# Shaping a minibinder against a YafO family toxin

A lysine sits where one of the target's strands turns into a helix, and the starting binder gathers around its long side chain. The target is a type II toxin-antitoxin system YafO family toxin from Enterobacterales, and the binder is a 63-residue miniprotein.

Target sequence: MSSSNNYCGIVYRTKKFADACLKNPEGEQLYNAFKDHWLKGYSPFFGKDILFARPDEALTLHIRHSHADSGQYEPEDSNKQHSAKESCWKKWKDGYVYRVPTSDSWLIYAVNENRDAMVMDYIHKAHEVTQCIQYMDQYIEITYSFLSYTKCNQMPYDEDPFDDKWLIENQNQ

Starting binder: MKKRDLTEEELQELLDYFFFESDRGESAFFSVRVDDDVNKEQIRAFVERYARENGLEVSIKIS

Here is the predicted structure of the unmutated complex.
């Protein structure tokens, strides 16, 4: 198992996220798992990671969501999405790269041009919650404050933060 | 001259969303943009008290 940090960037969090994690029995473990995902490039507790497609401003600001293993799974005999089933998560944790698992529990974060990550929230029932424009507007405002603080632009929406160019060994050039 | 004070609930909401901590244990940062009629000194005092009560150094930007 590789445990070294491979990717550049500083991870930040809001007080709201930190407080939400404290209310969850596994809260600090979730944050540490995200740091593994972001800085080492892999965590068994995070699957699909993707930009928000809507609203357009969230996409442009490089606001992402990463699907966490919440322990809530689609039943194995359901006709629904295999990626949300416990068996998919188990194979993922065993290193079997067949299908990236998904969940309805999302960690929401933004990325600046230095690959720093601002972790803003951890939400359940995320498909329903993120349809509410007021939630997305809030994440947009937090992102602007993050960019102002770090004094840099967002990572361009078409840039892949997991591309090899972001490995620490490639940043010294 | 008279600025609008925020309620305790409004102050807590700003703190929740705009108080940032890094994974390196660096100083905390608070950054928010508010309307010109808002009492910025009240917000600063609230955030400074929170930081002091929690043993944090904080950099504050209110615009």

Every structure and verdict here is a computed view of the interface, with no laboratory measurement behind it.

The binder's first strand pairs with the target's strand at Val11 to Lys15, while nearby side chains meet the target helix bearing Ile142 and Ser145. Each candidate is made from the incumbent, the best design so far, and replaces it only by ranking higher. Changes are always to the binder, and the residues they touch are the target's.

## Tyrosine 50 to valine

Tyr50, on the binder's second helix, rests against the target's Lys15. What happens with a small, branched side chain here?

Prediction: The candidate ranks lower, and its placement is uncertain. Valine is probably too short to cover the lysine's hydrocarbon stem.

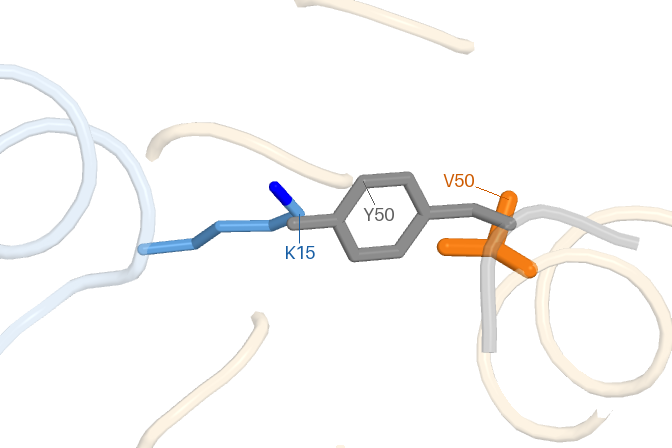
Tyrosine 50 to valine beside Lys15, with the old side chain gray, the new one orange and target residues blue. The close-ups each come from a single predicted structure, whose polar contacts are dashed; the text goes by what most predictions agree on, which may be fewer bonds.

## Phenylalanine 19 to aspartate

Phe19, in the first strand, lies against Lys15 and hydrogen-bonds to it backbone to backbone. How does an acid fare beside this lysine?

Prediction: The calculation strongly disfavors it and finds no reliable binding arrangement. Opposite charge apparently cannot replace the ring's nonpolar surface, and aspartate is also a poor strand former.

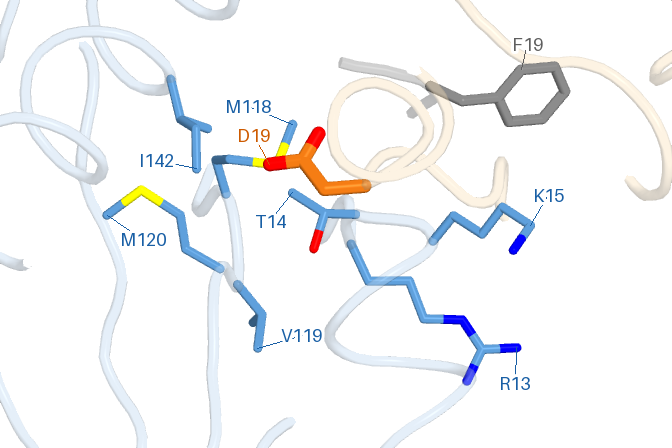
Phenylalanine 19 to aspartate, overlaid on the earlier pose, near Arg13, Thr14, Lys15 and Met118.

## Serine 27 to aspartate, tyrosine 50 to arginine

Ser27 is a loop residue with no steady target contact, while Tyr50 leans on Lys15. What do two new charges do?

Prediction: The modelled interaction gets much weaker, with no dependable pose. Arginine may repel Lys15, though the aspartate could share the blame.

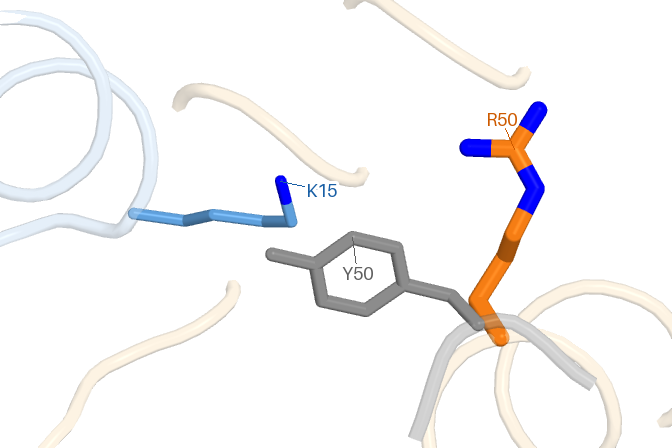
Tyrosine 50 to arginine beside Lys15.

## Leucine 15 to phenylalanine, tyrosine 17 to tryptophan, phenylalanine 20 to glycine

In the first helix, Leu15 touches Lys15, and Tyr17 meets Lys16, Gln138 and Ile142. On the strand, Phe20 nestles among Thr14, Met118, Ile142 and Ser145. What comes of redistributing this bulk?

Prediction: This is computed to be highly unfavorable, and the binder finds no convincing position. Glycine plausibly leaves a cavity and loosens the strand, but the three effects cannot be separated.

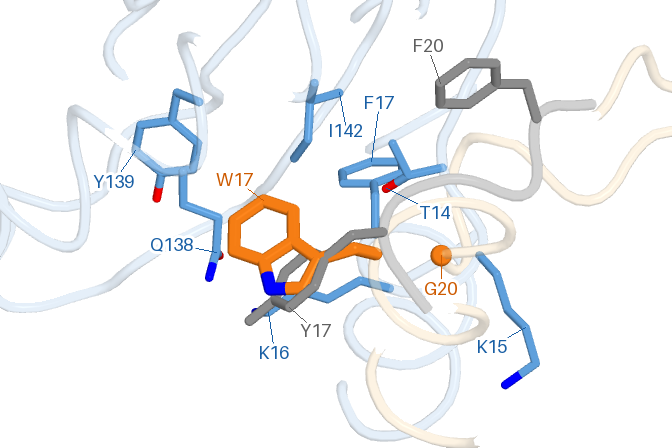
Tyrosine 17 to tryptophan and phenylalanine 20 to glycine, overlaid on the earlier pose, near Thr14, Lys16, Gln138 and Ile142.

## Glutamate 21 to phenylalanine

Glu21, in the first strand, forms both a backbone hydrogen bond and a salt bridge with Arg13. How does a ring compare with an ion pair?

Prediction: The change is predicted to strengthen binding greatly, and this candidate becomes the incumbent. Phe21 keeps the backbone bond and settles against Lys15 and Ala18. An exposed salt bridge often earns little, so a nonpolar, strand-friendly residue may simply suit this spot better.

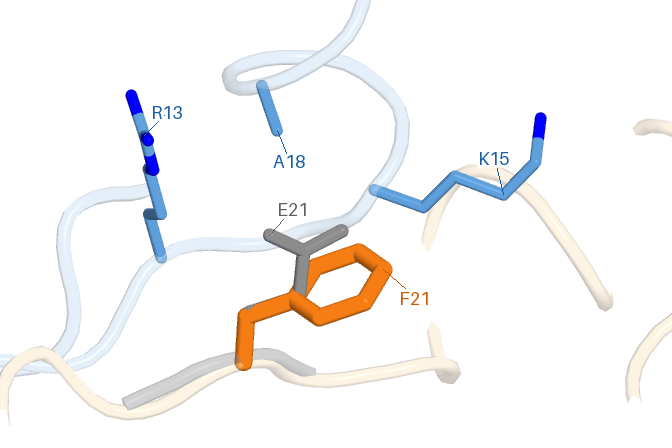
Glutamate 21 to phenylalanine among Arg13, Lys15 and Ala18.

## Tyrosine 17 to arginine

Tyr17 now hydrogen-bonds to Lys16 and rests on it, Gln138 and Ile142. What does a positive charge bring?

Prediction: The ranking hardly moves. Arg17 keeps Gln138 and Ile142 and forms a salt bridge with Glu141, but lets go of Lys16. Gain and loss may cancel.

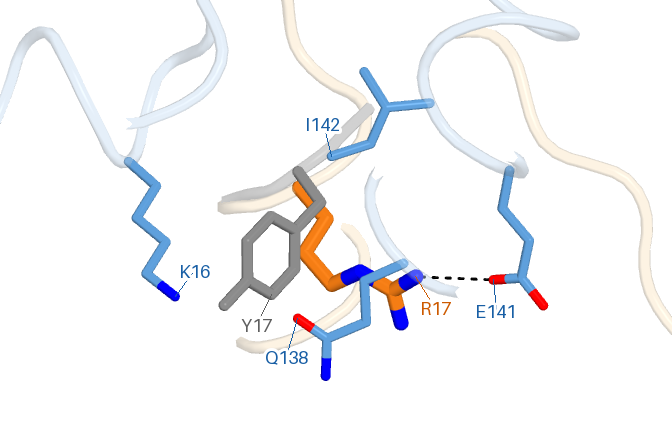
Tyrosine 17 to arginine with Lys16, Gln138, Glu141 and Ile142.

## Leucine 15 to serine, serine 22 to asparagine

Leu15 lies against Lys15, and Ser22, in the first strand, against Tyr12. How do these polar replacements fare?

Prediction: The pair ranks far lower. Asn22 still meets Tyr12, whereas Ser15 only grazes Lys15. Uncovering the lysine is a plausible cause, although neither change is tested alone.

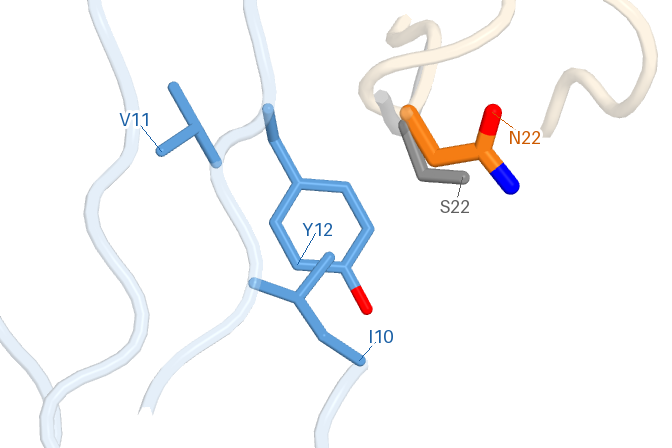
Serine 22 to asparagine near Ile10, Val11 and Tyr12.

## Tyrosine 17 to leucine, serine 31 to asparagine

Tyr17 spans Lys16, Gln138 and Ile142. Ser31, on the second strand, hydrogen-bonds through its backbone to Ser145. What follows from shrinking one and enlarging the other?

Prediction: The calculation favors the pair, and both changes enter the incumbent. Leu17 gives up Lys16 but keeps Gln138 and Ile142. Asn31 adds hydrogen bonds to Ser148 and the backbone of Ser145, and the binder's Phe29 now reaches Tyr12. A closer fit along the target helix may explain the gain, with the credit undivided.

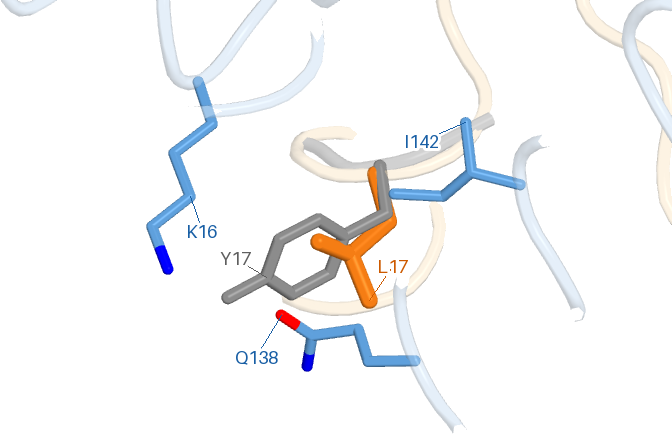
Tyrosine 17 to leucine with Lys16, Gln138 and Ile142.

## Phenylalanine 18 to leucine, phenylalanine 19 to tyrosine, aspartate 23 to glutamate

Phe18, ending the first helix, covers Glu141, Ile142 and Ser145. Phe19 sits on Lys15, and the loop residue Asp23 hydrogen-bonds to Val11's backbone. Each replacement is chemically conservative, so what should we expect?

Prediction: Binding is predicted to weaken sharply, and no trustworthy pose emerges. Shape may matter as much as chemical class here, but no single change can be blamed.

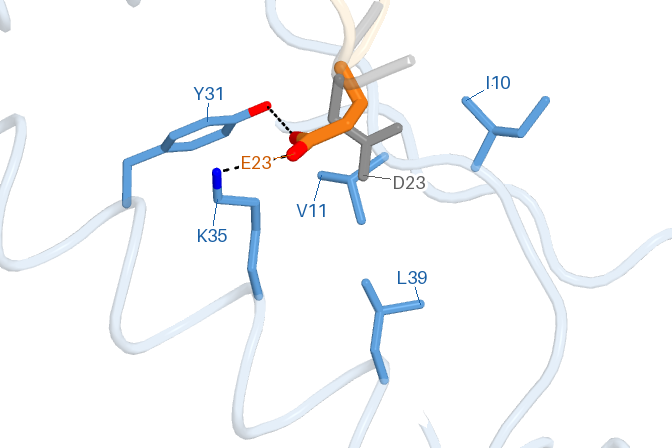
Aspartate 23 to glutamate near Val11, Tyr31 and Lys35.

## Leucine 17 to asparagine, phenylalanine 18 to histidine

Leu17 touches Gln138 and Ile142, and Phe18 lies across Glu141, Ile142 and Ser145. How does this patch respond to polar side chains?

Prediction: The candidate falls far below the incumbent. Asn17 retains only Ile142, while His18 stays on Glu141 and Ile142 and hydrogen-bonds to Ser145. Farther off, the binder's Asp23 and Arg24 lose bonds to the target's backbone, though Asp23 gains a salt bridge with Lys35. The new polar contacts seem a poor exchange for nonpolar cover.

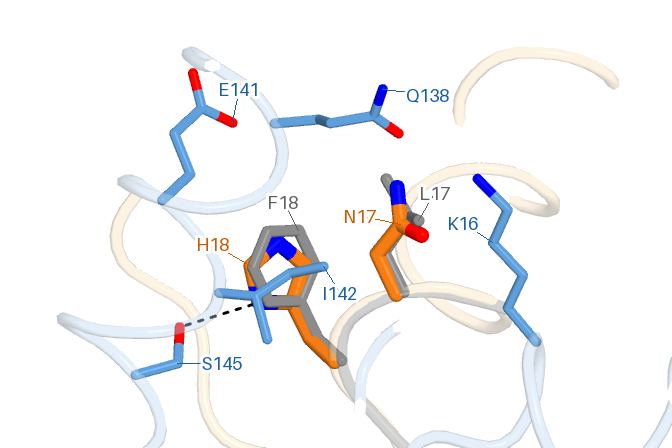
Leucine 17 to asparagine and phenylalanine 18 to histidine near Gln138, Glu141, Ile142 and Ser145.

## Aspartate 23 to isoleucine, asparagine 31 to histidine

Asp23 holds Val11 through both backbone and side chain, and Asn31 hydrogen-bonds to Ser145 and Ser148. What does added bulk do?

Prediction: The result is computed to be very unfavorable. Ile23 keeps the backbone pairing and touches Lys35, and His31 leans on Ser148 and Tyr149. Both lose side-chain bonds to the target's backbone, however, and the binder's Arg24 leaves Gly9 and Ile10. The end of the strand pairing may be fraying.

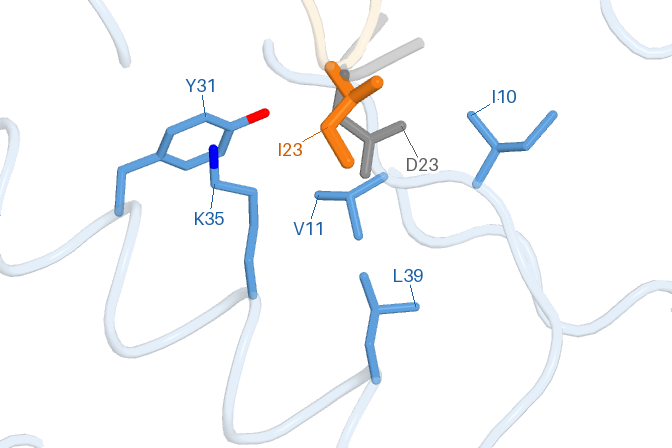
Aspartate 23 to isoleucine near Ile10, Val11 and Lys35.

## Phenylalanine 20 to threonine, arginine 24 to phenylalanine

Phe20 sits among Thr14, Met118, Ile142 and Ser145. Arg24, in the loop, touches Ile10 and bonds to Gly9's backbone. What if one ring leaves and another arrives?

Prediction: The two designs rank about level, so the incumbent stays. Thr20 meets Tyr12 and Met118, Phe24 rests on Ile10, and the binder's Asp23 trades Val11 for the target's Arg13 and Tyr31. This rearrangement, or threonine's preference for strands, may offset the lost ring.

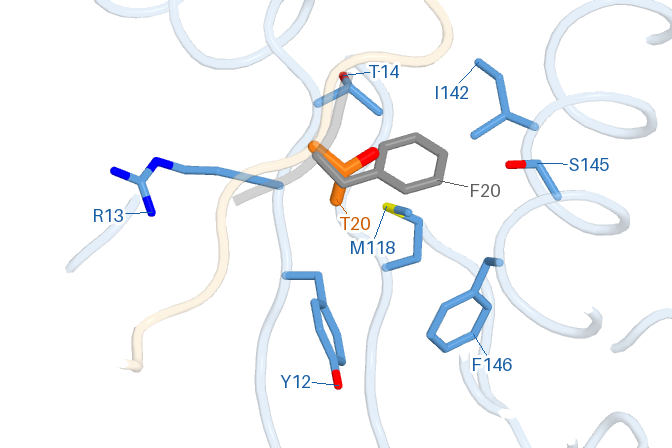
Phenylalanine 20 to threonine near Tyr12, Thr14, Met118 and Ile142.

## Leucine 15 to methionine, phenylalanine 18 to tyrosine, phenylalanine 20 to tyrosine

Leu15 touches Lys15, while Phe18 and Phe20 both contact Ile142 and Ser145. How are a flexible side chain and two hydroxyls received?

Prediction: The modelled interaction becomes much weaker. Met15 stays on Lys15, Tyr18 bonds to Glu141 but leaves Ile142, and Tyr20 bonds to Ser145. The hydroxyls may draw the rings from their best seats, though no change is isolated.

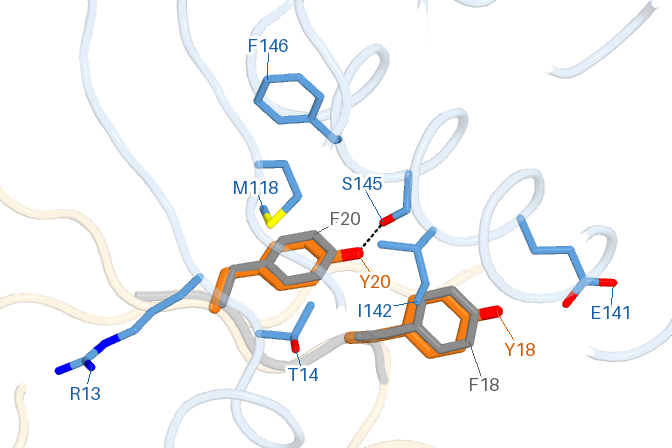
Phenylalanines 18 and 20 to tyrosine near Met118, Glu141, Ile142 and Ser145.

## Phenylalanine 20 to histidine

Phe20 occupies the pocket between Thr14, Met118 and Ile142. How does a smaller, polar ring do on its own?

Prediction: It is heavily disfavored by the calculation, which cannot place the binder with confidence. Histidine's ring nitrogens probably shed water without finding partners in this largely nonpolar pocket.

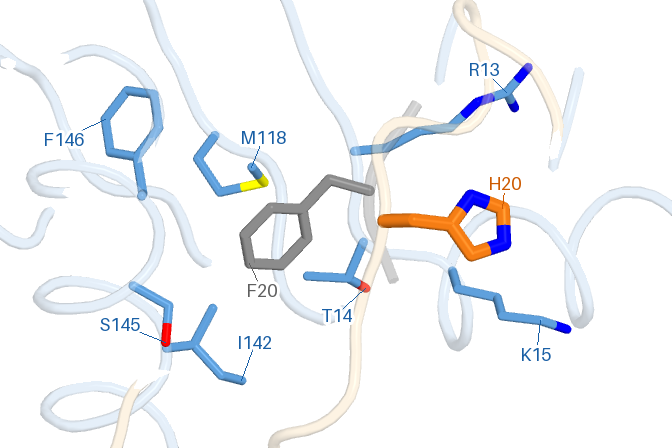
Phenylalanine 20 to histidine near Thr14, Met118, Ile142 and Phe146.

## Leucine 17 to asparagine

Leu17 rests on Gln138 and Ile142. What does asparagine do here when Phe18 is left in place?

Prediction: The ranking is essentially unchanged, and leucine stays. Asn17 touches only Ile142, at little apparent cost. That points to His18, alone or in combination, as the cause of the earlier pair's fall.

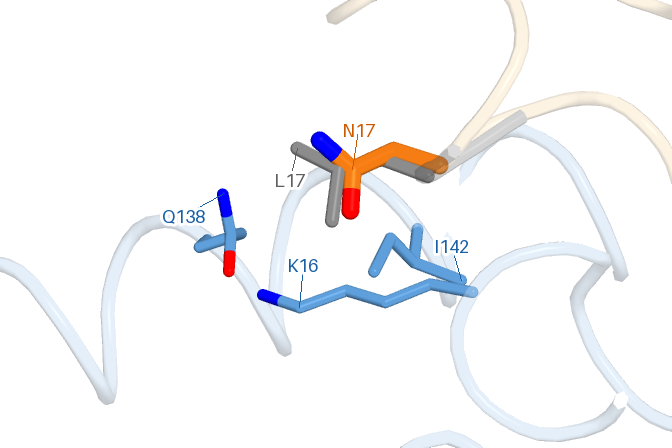
Leucine 17 to asparagine with Lys16, Gln138 and Ile142.

## Phenylalanine 20 to leucine, phenylalanine 21 to leucine

Phe20 reaches Thr14, Met118, Ile142 and Ser145, while Phe21 covers Lys15 and Ala18. What happens when both stay nonpolar but lose their rings?

Prediction: This candidate ranks much lower. Leu20 keeps Thr14 and Met118 but falls short of Ile142 and Ser145, and Leu21 retains only its backbone bond to Arg13. Lost packing, with nothing much to compensate, is a likely reason.

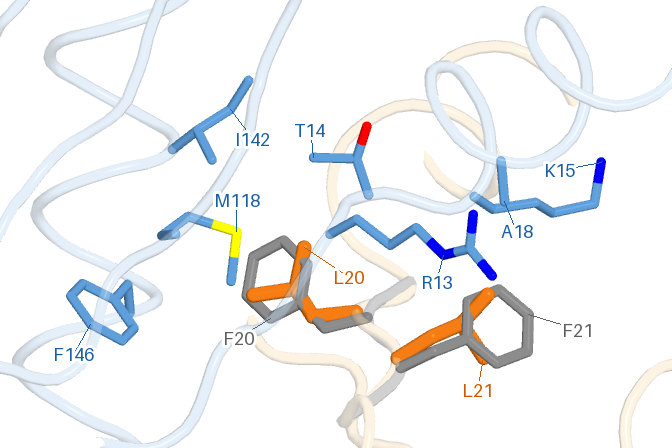
Phenylalanines 20 and 21 to leucine near Thr14, Lys15, Ala18, Met118 and Ile142.

## Serine 22 to proline, asparagine 31 to serine, serine 59 to proline

Ser22 touches Tyr12, Asn31 bonds to Ser145 and Ser148, and the loop residue Ser59 has no lasting target contact. What do two prolines and a restored serine do?

Prediction: The set is computed to be favorable and becomes the incumbent. Pro22 stays on Tyr12, Ser31 meets Ser145 and Tyr149, and Pro59 also rests on Tyr149. The binder's Phe20 shifts from Ser145 to Phe146. Prolines stiffen a backbone and stack well on aromatic rings, which may help, but the gain belongs to all three changes together.

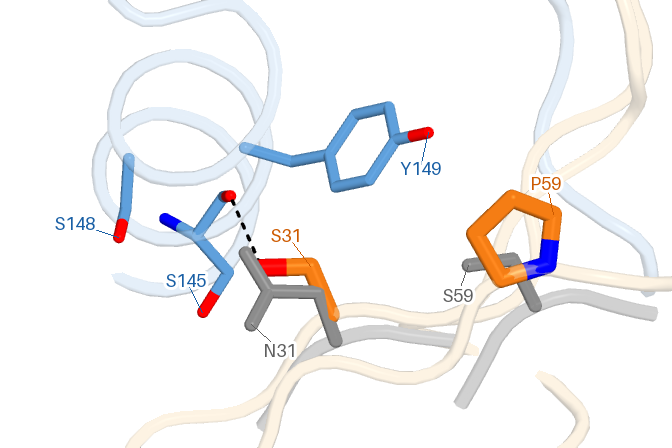
Asparagine 31 to serine and serine 59 to proline with Ser145, Ser148 and Tyr149.

## Proline 22 to valine, phenylalanine 29 to histidine, tyrosine 50 to lysine

Pro22 lies on Tyr12 and Tyr50 on Lys15. Phe29, on the second strand, contacts Tyr12, Phe146, Tyr149 and Thr150. How does this trio fare?

Prediction: The calculation disfavors it severely, leaving the pose unresolved. A polar ring in an aromatic cluster and a lysine facing Lys15 are both plausible liabilities.

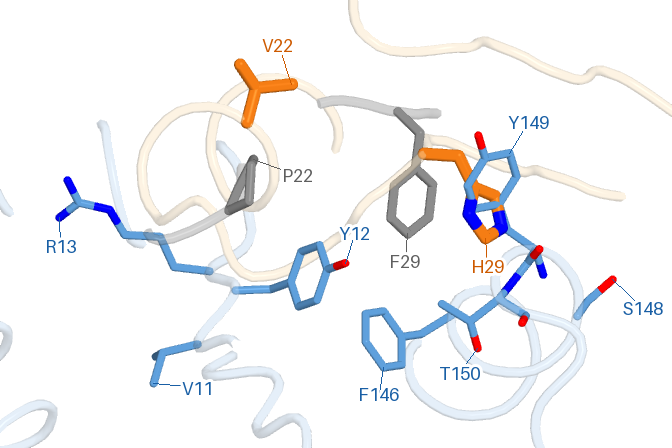
Phenylalanine 29 to histidine and proline 22 to valine, overlaid on the earlier pose, near Tyr12, Phe146 and Tyr149.

## Phenylalanine 21 to leucine

Phe21 pairs with Arg13's backbone and covers Lys15 and Ala18. What does leucine alone do here?

Prediction: The calculation is nearly indifferent, and phenylalanine stays. Leu21 keeps the backbone bond but loses Lys15 and Ala18. The large gain at this position may therefore owe more to replacing glutamate than to the ring's contacts. Leu20 also becomes the likelier culprit in the double-leucine candidate, although the incumbent has since changed.

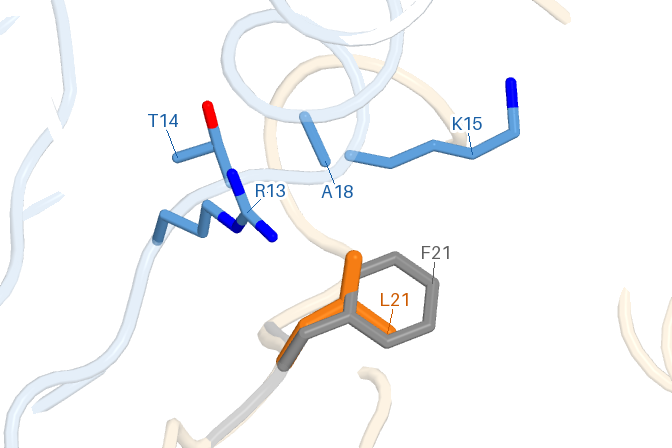
Phenylalanine 21 to leucine with Arg13, Thr14, Lys15 and Ala18.

## The resulting design

The best design is the one that introduces the prolines. It differs from the start by Leu17, Phe21, Pro22 and Pro59, ranks far higher, and has a confidently predicted interface.

Final binder: MKKRDLTEEELQELLDLFFFFPDRGESAFFSVRVDDDVNKEQIRAFVERYARENGLEVPIKIS

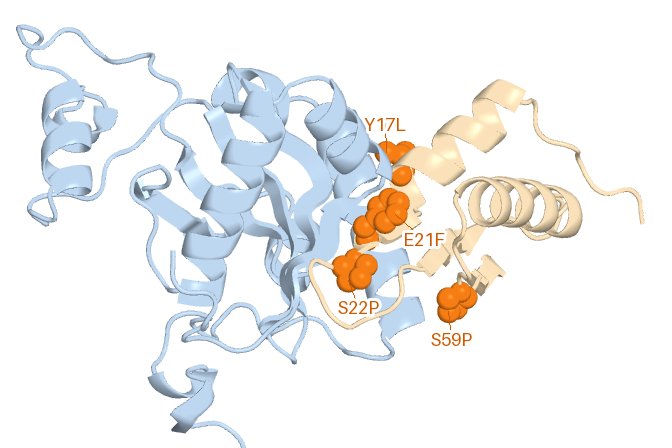
The whole final complex, with the target pale blue, the binder pale orange and side chains that differ from the start as orange spheres.

## What this target wants

The predictions favor a binder strand paired with the target's Val11, Arg13 and Lys15, with nonpolar cover around Lys15 from binder Leu15, Phe19 and Tyr50. They disfavor aspartate at binder position 19 and valine at 50, and candidates with a positive charge at 50 also rank poorly. Position 21 does best with a hydrophobic residue, phenylalanine or leucine, despite the salt bridge available to glutamate.

Against the target's Met118, Ile142 and Phe146, the calculations favor phenylalanines at binder positions 18, 20 and 29. Histidine is the replacement to avoid, most clearly at 20, where only threonine, accompanied by Phe24, holds level. Position 17 is forgiving of size and polarity.

At the edges, the favored design keeps binder Asp23 bonded to the target's backbone at Val11, sets Pro22 against Tyr12, and brings Ser31 and Pro59 against Tyr149, though these choices rest on combined changes. Throughout, the predictions give little reward for a new hydrogen bond or salt bridge that comes at the expense of nonpolar packing.